# Designing a minibinder for acyl carrier protein

A lone phenylalanine stands out among the acidic and aliphatic side chains of this site on acyl carrier protein. The binder aimed at it is a helical miniprotein of 90 residues.

Target sequence: MDAITTQQPLSNEQIFNLLKTFITEVIGEEFVEDLDISRESSFTRDLEMDSIEIVSFSEKVKSHFGEHIDFTGWLSGMDLDQLINLKLDDIIKYIESCQSSK

Starting binder: SRVAMDRALVRGLFEALADVLAELERAVAEARVSGETRREARELLAEFRRKLAQLREVVEGFAGPASYERGMKLAYELLRIKRRIVKKLQ

Backbone model:
């Protein structure tokens, strides 16, 4: 699989659907059906992901989007309040910003 | 280096998941669930132990991108087993 087909910026909706796939791979399909995953979903409160799961999710993001997105570095710069309140929409917006800045 | 950073991440996941195993073993032993549910949880614990041992071997023999990919796959599988055990005990 080459990366040529992913050089175009992904839309907000495409990013959202991709991140839902990553969450499903981390926590399992059987648990996703019980969760109403939305852009407003909090990783800790709504998805009930622990730090191991969040780190694992961040590595899927890094692996897919490549070195030009320092997603793990972005998360490590957050204080405890920011991490506790982190929502899926925050990730989408971060990825969008990285696609436009190159 | 990239290999050293990748190994450190996979090692950290292994260490955290080893701590999770200890917590799960205690939780399964102490849970007030039916005998059938406890048996099912113990089967999941056995699977967790086997995969954790495989992850340990990946860390000890870490050699590059293939080791990283296998280590992350094992970590994801371990996290899903943890959720299944926790659900059984609720």
């Amino acid at each position: 699989m080459d990366a040529i087909t992913t050089q175009q910026p992904l839309s907000n909706e495409q990013i959202f659907n991709l991140l839902k796939t990553f969450i499903t791979e981390v926590i399992g399909e059987e648990f996703v059906e019980d969760l109403d995953i939305s852009r407003e979903s909090s990783f800790t409160r709504d998805l009930e992901m622990d730090s191991i799961e969040i780190v694992s999710f961040s590595e899927k993001v890094k692996s897919h989007f490549g070195e030009h997105i320092d997603f793990t570095g972005w998360l490590s710069g957050m204080d405890l309040d920011q991490l506790i309140n982190l929502k899926l929409d925050d990730i989408i917006k971060y990825i969008e910003s990285c696609q436009s800045s190159k | 280096s990239r290999v050293a950073m990748d190994r450190a991440l996979v090692r950290g996941l292994f260490e955290a998941l080893a701590d999770v195993l200890a917590e799960l073993e205690r939780a399964v032993a102490e849970a007030r669930v039916s005998g059938e549910t406890r048996r099912e949880a113990r089967e999941l614990l056995a699977e967790f132990r086997r995969k954790l041992a495989q992850l340990r071997e990946v860390v000890e023999g870490f050699a590059g991108p293939a080791s990283y990919e296998r280590g992350m796959k094992l970590a994801y599988e371990l996290l899903r087993i943890k959720r299944r055990i926790v659900k059984k005990l609720q």

All structures and binding effects described here come from computation, and none is a laboratory measurement. Each design makes one edit to the best design so far and is compared with it. An edit carries forward only where stated.

## Helix 3 and the middle of the site

The starting binder has no reliably modelled position on the target, so its Leu79 cannot be assigned contacts. What does L79I do?

It is predicted to strengthen binding and is kept. Ile79 rests against the target's Ile52 and Glu53. Isoleucine branches closer to the backbone than leucine, a shape that may fit this surface better.

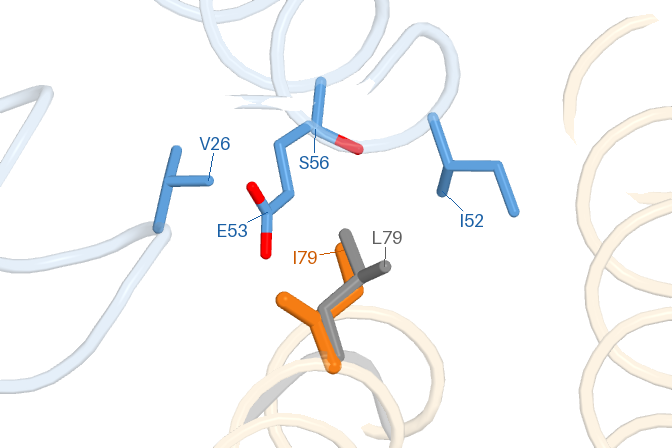
L79I is shown with the old side chain in gray, the new one in orange, and target residues Val26, Ile52, Glu53 and Ser56 in blue. Here and below, any dashes link polar atoms that lie close in one sampled model; the text goes by what most predictions agree on, which may be fewer bonds.

The binder's Arg83 lies against target Ile27 and Phe31, hydrogen-bonds to the backbone of Leu47 and Glu48, and forms a salt bridge with Glu53. How does R83M fare?

This edit is predicted to weaken binding, and the binder's placement becomes uncertain. Methionine is long and greasy but presumably cannot replace arginine's polar interactions.

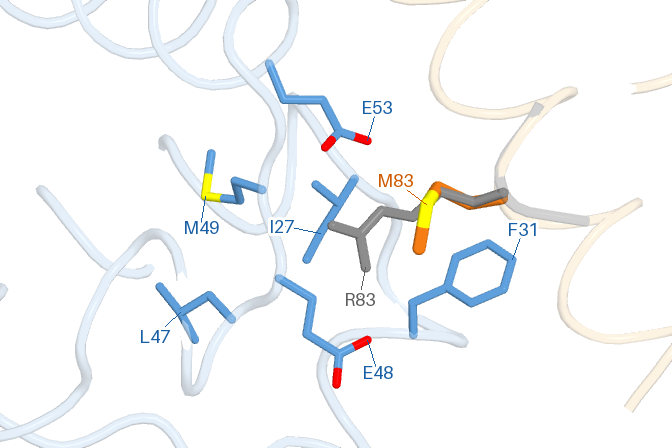
R83M is shown among target Ile27, Phe31, Leu47, Glu48 and Glu53.

What follows from Y76H, given that the binder's Tyr76 touches target Val26, Ser56 and Lys60?

Histidine is predicted to diminish binding, and no dependable arrangement of the complex emerges. Its small, polar ring may be a poorer partner for the hydrophobic Val26.

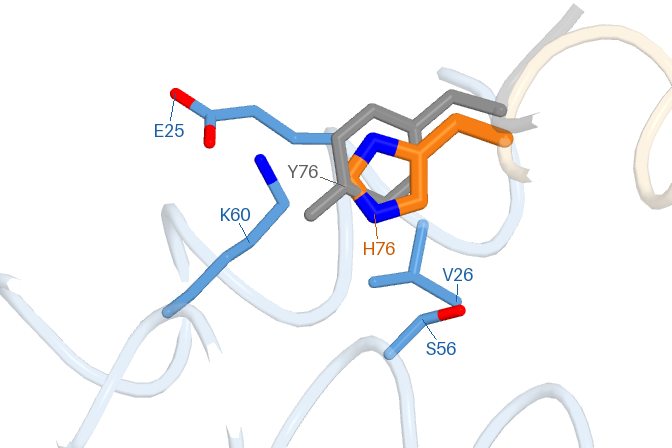
Y76H appears beside target Glu25, Val26, Ser56 and Lys60.

R83D reverses the charge of the binder arginine that pairs with target Glu53. What is the effect?

The reversal is predicted to weaken binding greatly, leaving the binder without a settled position. Aspartate is probably too short for arginine's contacts and repelled by the nearby acids.

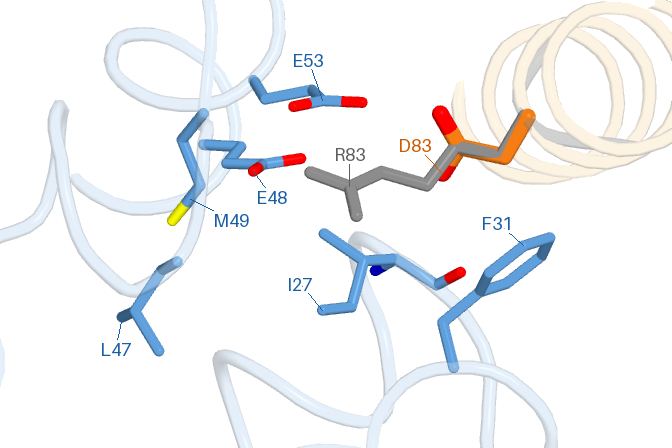
R83D is laid onto the earlier design's pose, near target Ile27, Phe31, Glu48 and Glu53.

## The target stretch from Glu25 to Gly28

The binder's Arg80 hydrogen-bonds to the backbone of target Glu25 and leans on Gly28. Does R80K make a difference?

Predicted binding stays about level, so arginine remains. Lys80 still meets Gly28 but loses the hydrogen bond, suggesting that this bond adds little as arginine makes it.

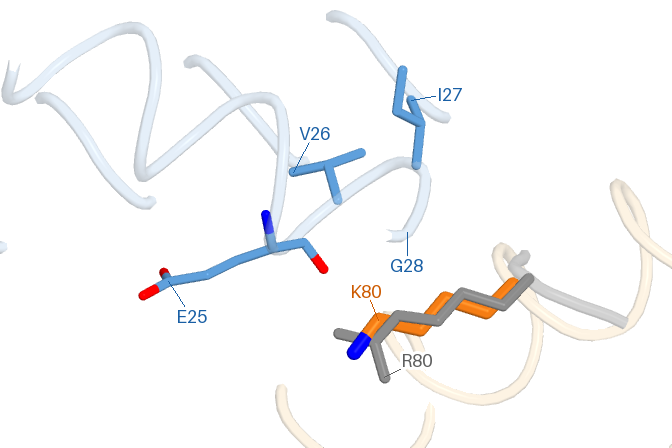
R80K is shown against target Glu25 through Gly28.

And if R80H replaces that same arginine, beside target Glu25 and Gly28, with a ring?

The edit is predicted to boost binding greatly and carries forward. His80 hydrogen-bonds to the backbone of target Glu25 and Val26 while nestling against Ile27 and Gly28. A compact polar ring seems able to combine bonding with close packing.

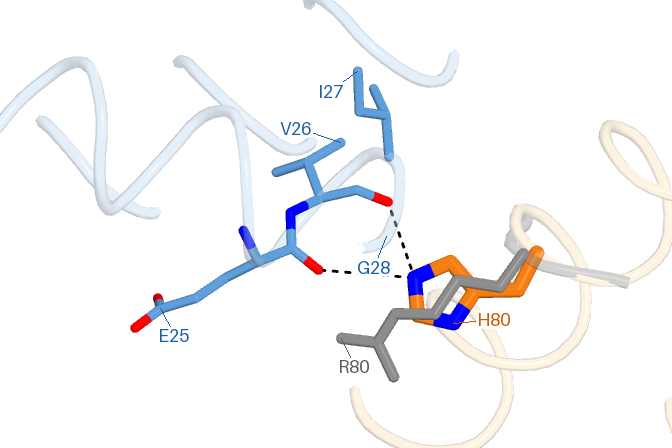
R80H is shown with target Glu25, Val26, Ile27 and Gly28.

In the best design so far, Tyr76 contacts target Val26 and Lys60. What comes of Y76I?

Isoleucine is predicted to strengthen binding by a wide margin and is adopted. Yet it only grazes target Glu25, Val26 and Lys60, so the contacts do not explain the gain. Perhaps a compact nonpolar side chain sits here more easily than either tyrosine or histidine.

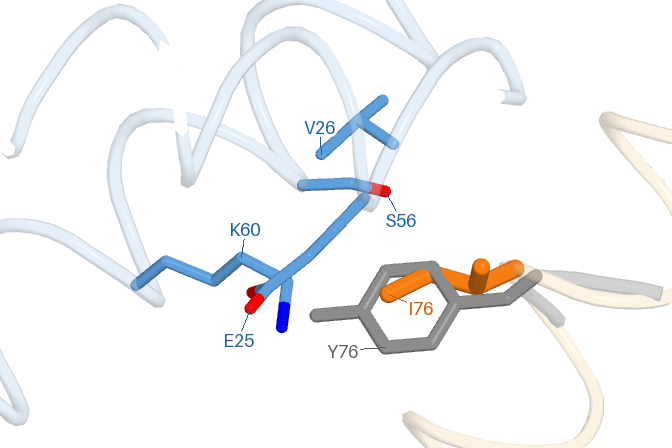
Y76I appears with target Glu25, Val26, Ser56 and Lys60.

## Across the site, from Ile52 to Gly28

Leu17, on binder helix 1, sits against target Ile52. How does the design with L17K compare?

Lysine is predicted to diminish binding sharply, and the complex can no longer be modelled with confidence. The likely cause is a charge placed in a hydrophobic contact, which could also disturb the binder's own packing.

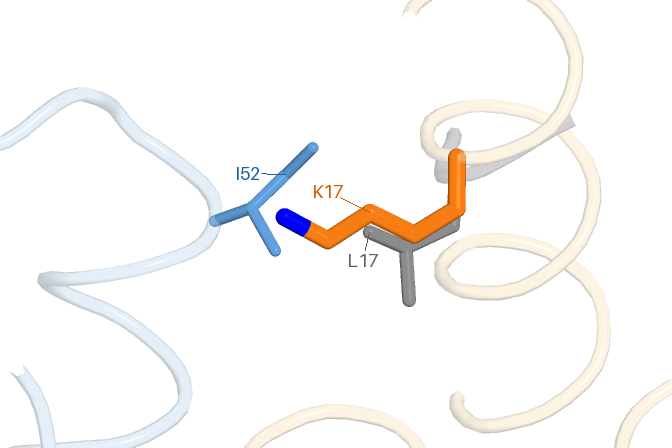
L17K is shown next to target Ile52.

The binder's Met72 lies along target Ser56 and Glu59. What happens with M72R?

It is predicted to weaken binding substantially. Arg72 ends up near target Lys60, another positive charge, and repulsion is a plausible cause. Elsewhere, binder Ile76 gains contact with target Val26, while binder Ala16 parts from target Ile52.

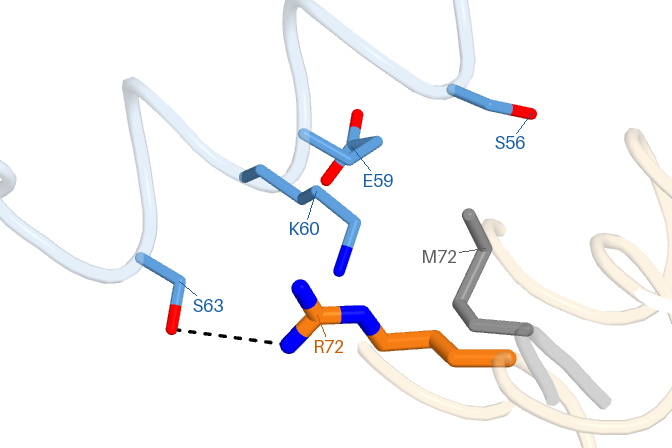
M72R is shown among target Ser56, Glu59, Lys60 and Ser63.

The binder's His80 now hydrogen-bonds to the target backbone at Glu25, Val26 and Gly28, and presses against Ile27 and Gly28. Where does H80L lead?

Leucine is predicted to diminish binding severely, with no clear docking position left. It offers similar bulk, but its side chain cannot form hydrogen bonds, which probably matters beside exposed backbone.

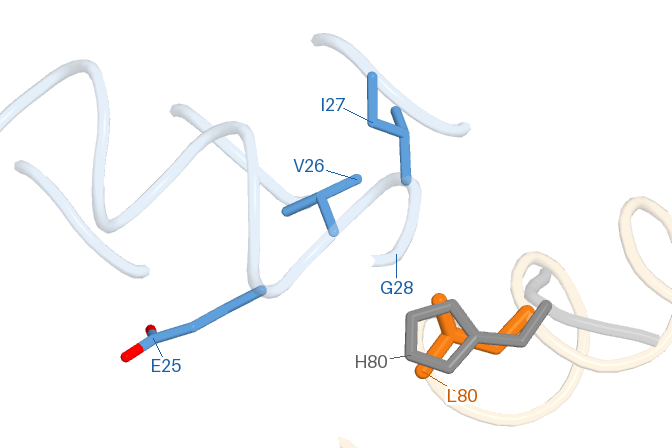
H80L appears alongside target Glu25 through Gly28.

## Helix 1 and the rim

The binder's Arg7 makes no lasting contact with the target. Does R7Q matter?

The edit is predicted to leave binding essentially unchanged. Gln7 finds no steady partner either, so this charge seems dispensable even against an acidic target.

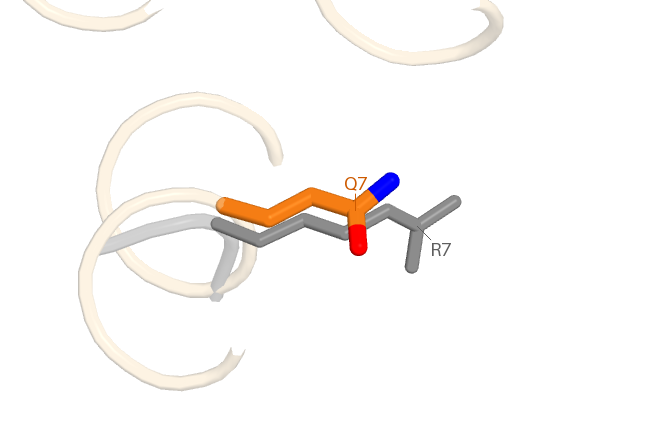
R7Q is shown with no target residue close enough to draw.

The binder's Val20 just brushes target Ile52. What does V20I bring?

Little changes in predicted binding, and valine stays. The longer Ile20 does settle against Ile52, but the added contact apparently contributes little.

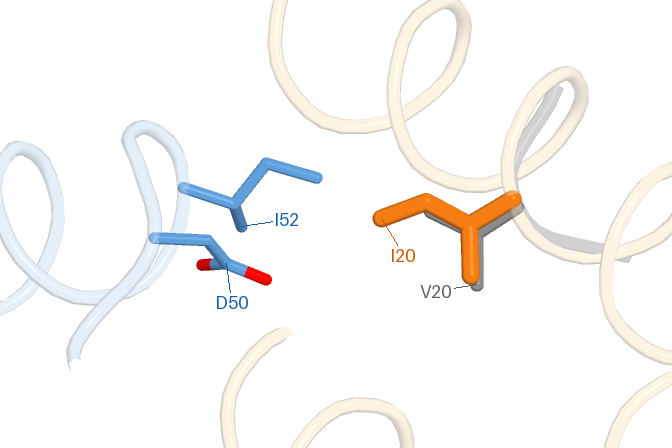
V20I is shown near target Asp50 and Ile52.

At the start of helix 1, binder Arg2 forms a salt bridge with target Glu67. What is the result of R2P?

Binding is predicted to hold steady. Pro2 has no persistent target contact, while binder Ile76 gains one with target Val26. A salt bridge at the rim may be worth little because water competes for both charges.

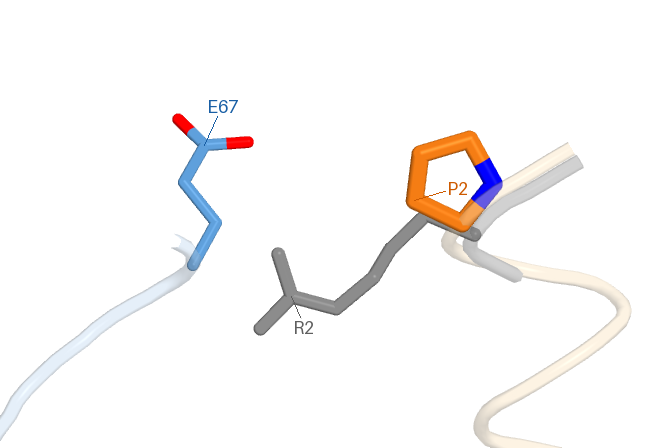
R2P is shown with target Glu67.

## Along the length of helix 3

R83L puts leucine where the binder's arginine meets target Ile27, Phe31, Leu47, Glu48 and Glu53. How does this design do?

The swap is predicted to weaken binding markedly, and the binder has no trustworthy placement. As with methionine, hydrophobic character alone appears insufficient.

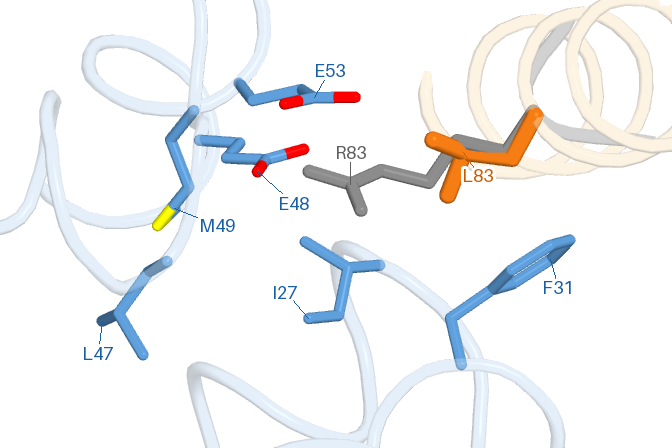
R83L is laid onto the earlier design's pose, among target Ile27, Phe31, Leu47, Glu48 and Glu53.

What about P65A, at a binder proline early in helix 3 that has no regular contact with the target?

No appreciable shift in binding is predicted. Ala65 does not engage the target either, which suggests the position lies outside the interface.

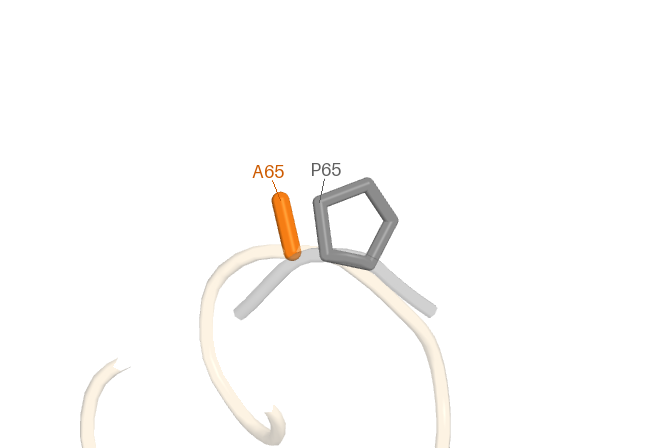
P65A is shown with no target residue in drawing range.

The binder's Arg83 combines contact with target Ile27 and Phe31 with polar bonds to Leu47, Glu48 and Glu53. What does an aromatic ring do there, in R83W?

Tryptophan is predicted to diminish binding greatly, and no convincing complex results. All four replacements fare worse than arginine, implying that its reach, charge and hydrogen bonding work together.

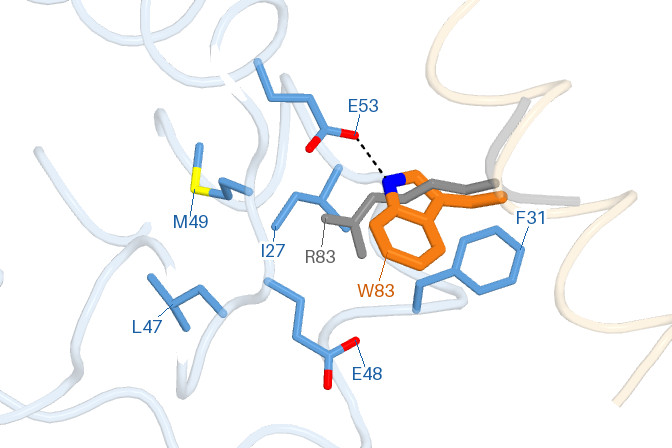
R83W appears among target Ile27, Phe31, Leu47, Glu48 and Glu53.

The binder's Ala75 has no stable contact with the target. What does A75V change?

Valine is predicted to boost binding and is retained. It lightly touches target Ile52 and Ser56. Meanwhile, binder Leu13 comes against target Ile52 and Val55, and binder Ile76 against target Val26. The benefit may be indirect, arising from how the helices sit.

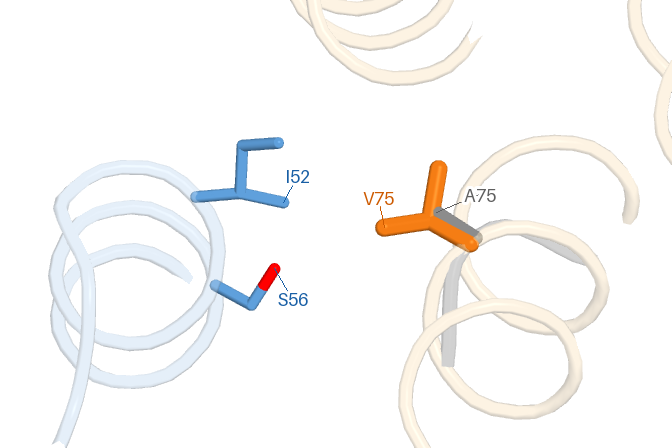
A75V is shown beside target Ile52 and Ser56.

The binder's His80 both bonds to and rests on the target stretch from Glu25 to Gly28. How does another polar side chain compare, in H80N?

Asparagine is predicted to weaken binding considerably. It keeps a hydrogen bond to the backbone of target Val26 but loses the others, along with the packing. Polarity alone seems no substitute for the ring's geometry.

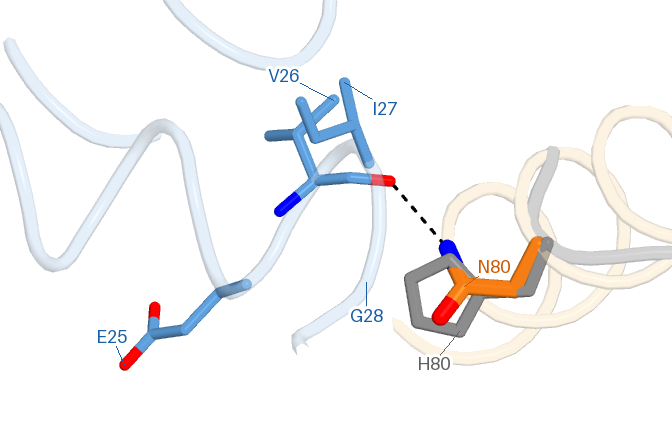
H80N is shown with target Glu25, Val26, Ile27 and Gly28.

M72S shortens the binder side chain lying on target Ser56 and Glu59. What follows?

Predicted binding is about the same, and methionine stays. Ser72 makes no sustained target contact, so the earlier penalty for arginine probably reflects what it introduced more than the loss of methionine.

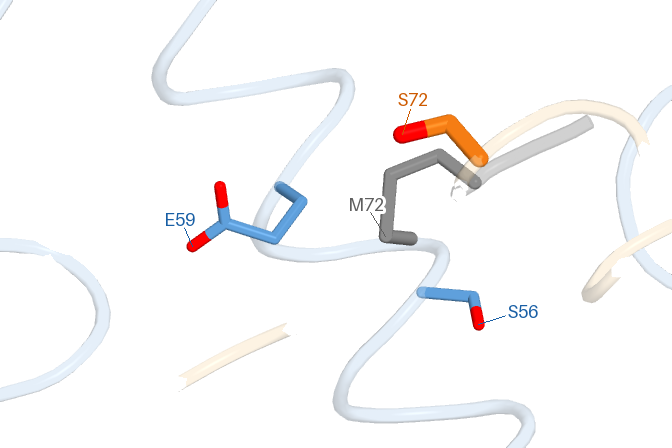
M72S appears near target Ser56 and Glu59.

## The whole interface

The best design overall combines L79I, R80H, Y76I and A75V. Together these edits are predicted to strengthen binding greatly over the start, and the interface is modelled with confidence.

Final binder: SRVAMDRALVRGLFEALADVLAELERAVAEARVSGETRREARELLAEFRRKLAQLREVVEGFAGPASYERGMKLVIELIHIKRRIVKKLQ

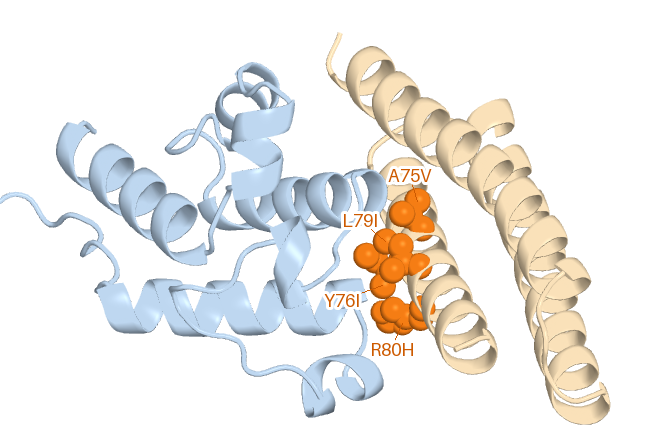
The final complex shows the target in pale blue and the binder in pale orange, with side chains that differ from the start as orange spheres.

The predictions favor two polar anchors on binder helix 3. Arg83 reaches the target's backbone and Glu53 while lying against Ile27 and Phe31, and His80 fits its ring to the target backbone from Glu25 to Gly28. Nearby, they favor branched nonpolar side chains at binder Val75, Ile76 and Ile79, with Leu13, Ala16 and Leu17 of helix 1 covering target Ile52. Binder Lys82 pairs with target Asp50 and Glu53, and binder Arg84 with target Glu30, though no edit tests these salt bridges.

Binder positions 2, 7, 20 and 65 tolerate the edits tried, and position 72 accepts serine. The predictions argue against replacing Arg83 or His80, putting tyrosine or histidine at position 76, or bringing a positive charge to position 17 beside target Ile52 or to position 72 beside target Lys60.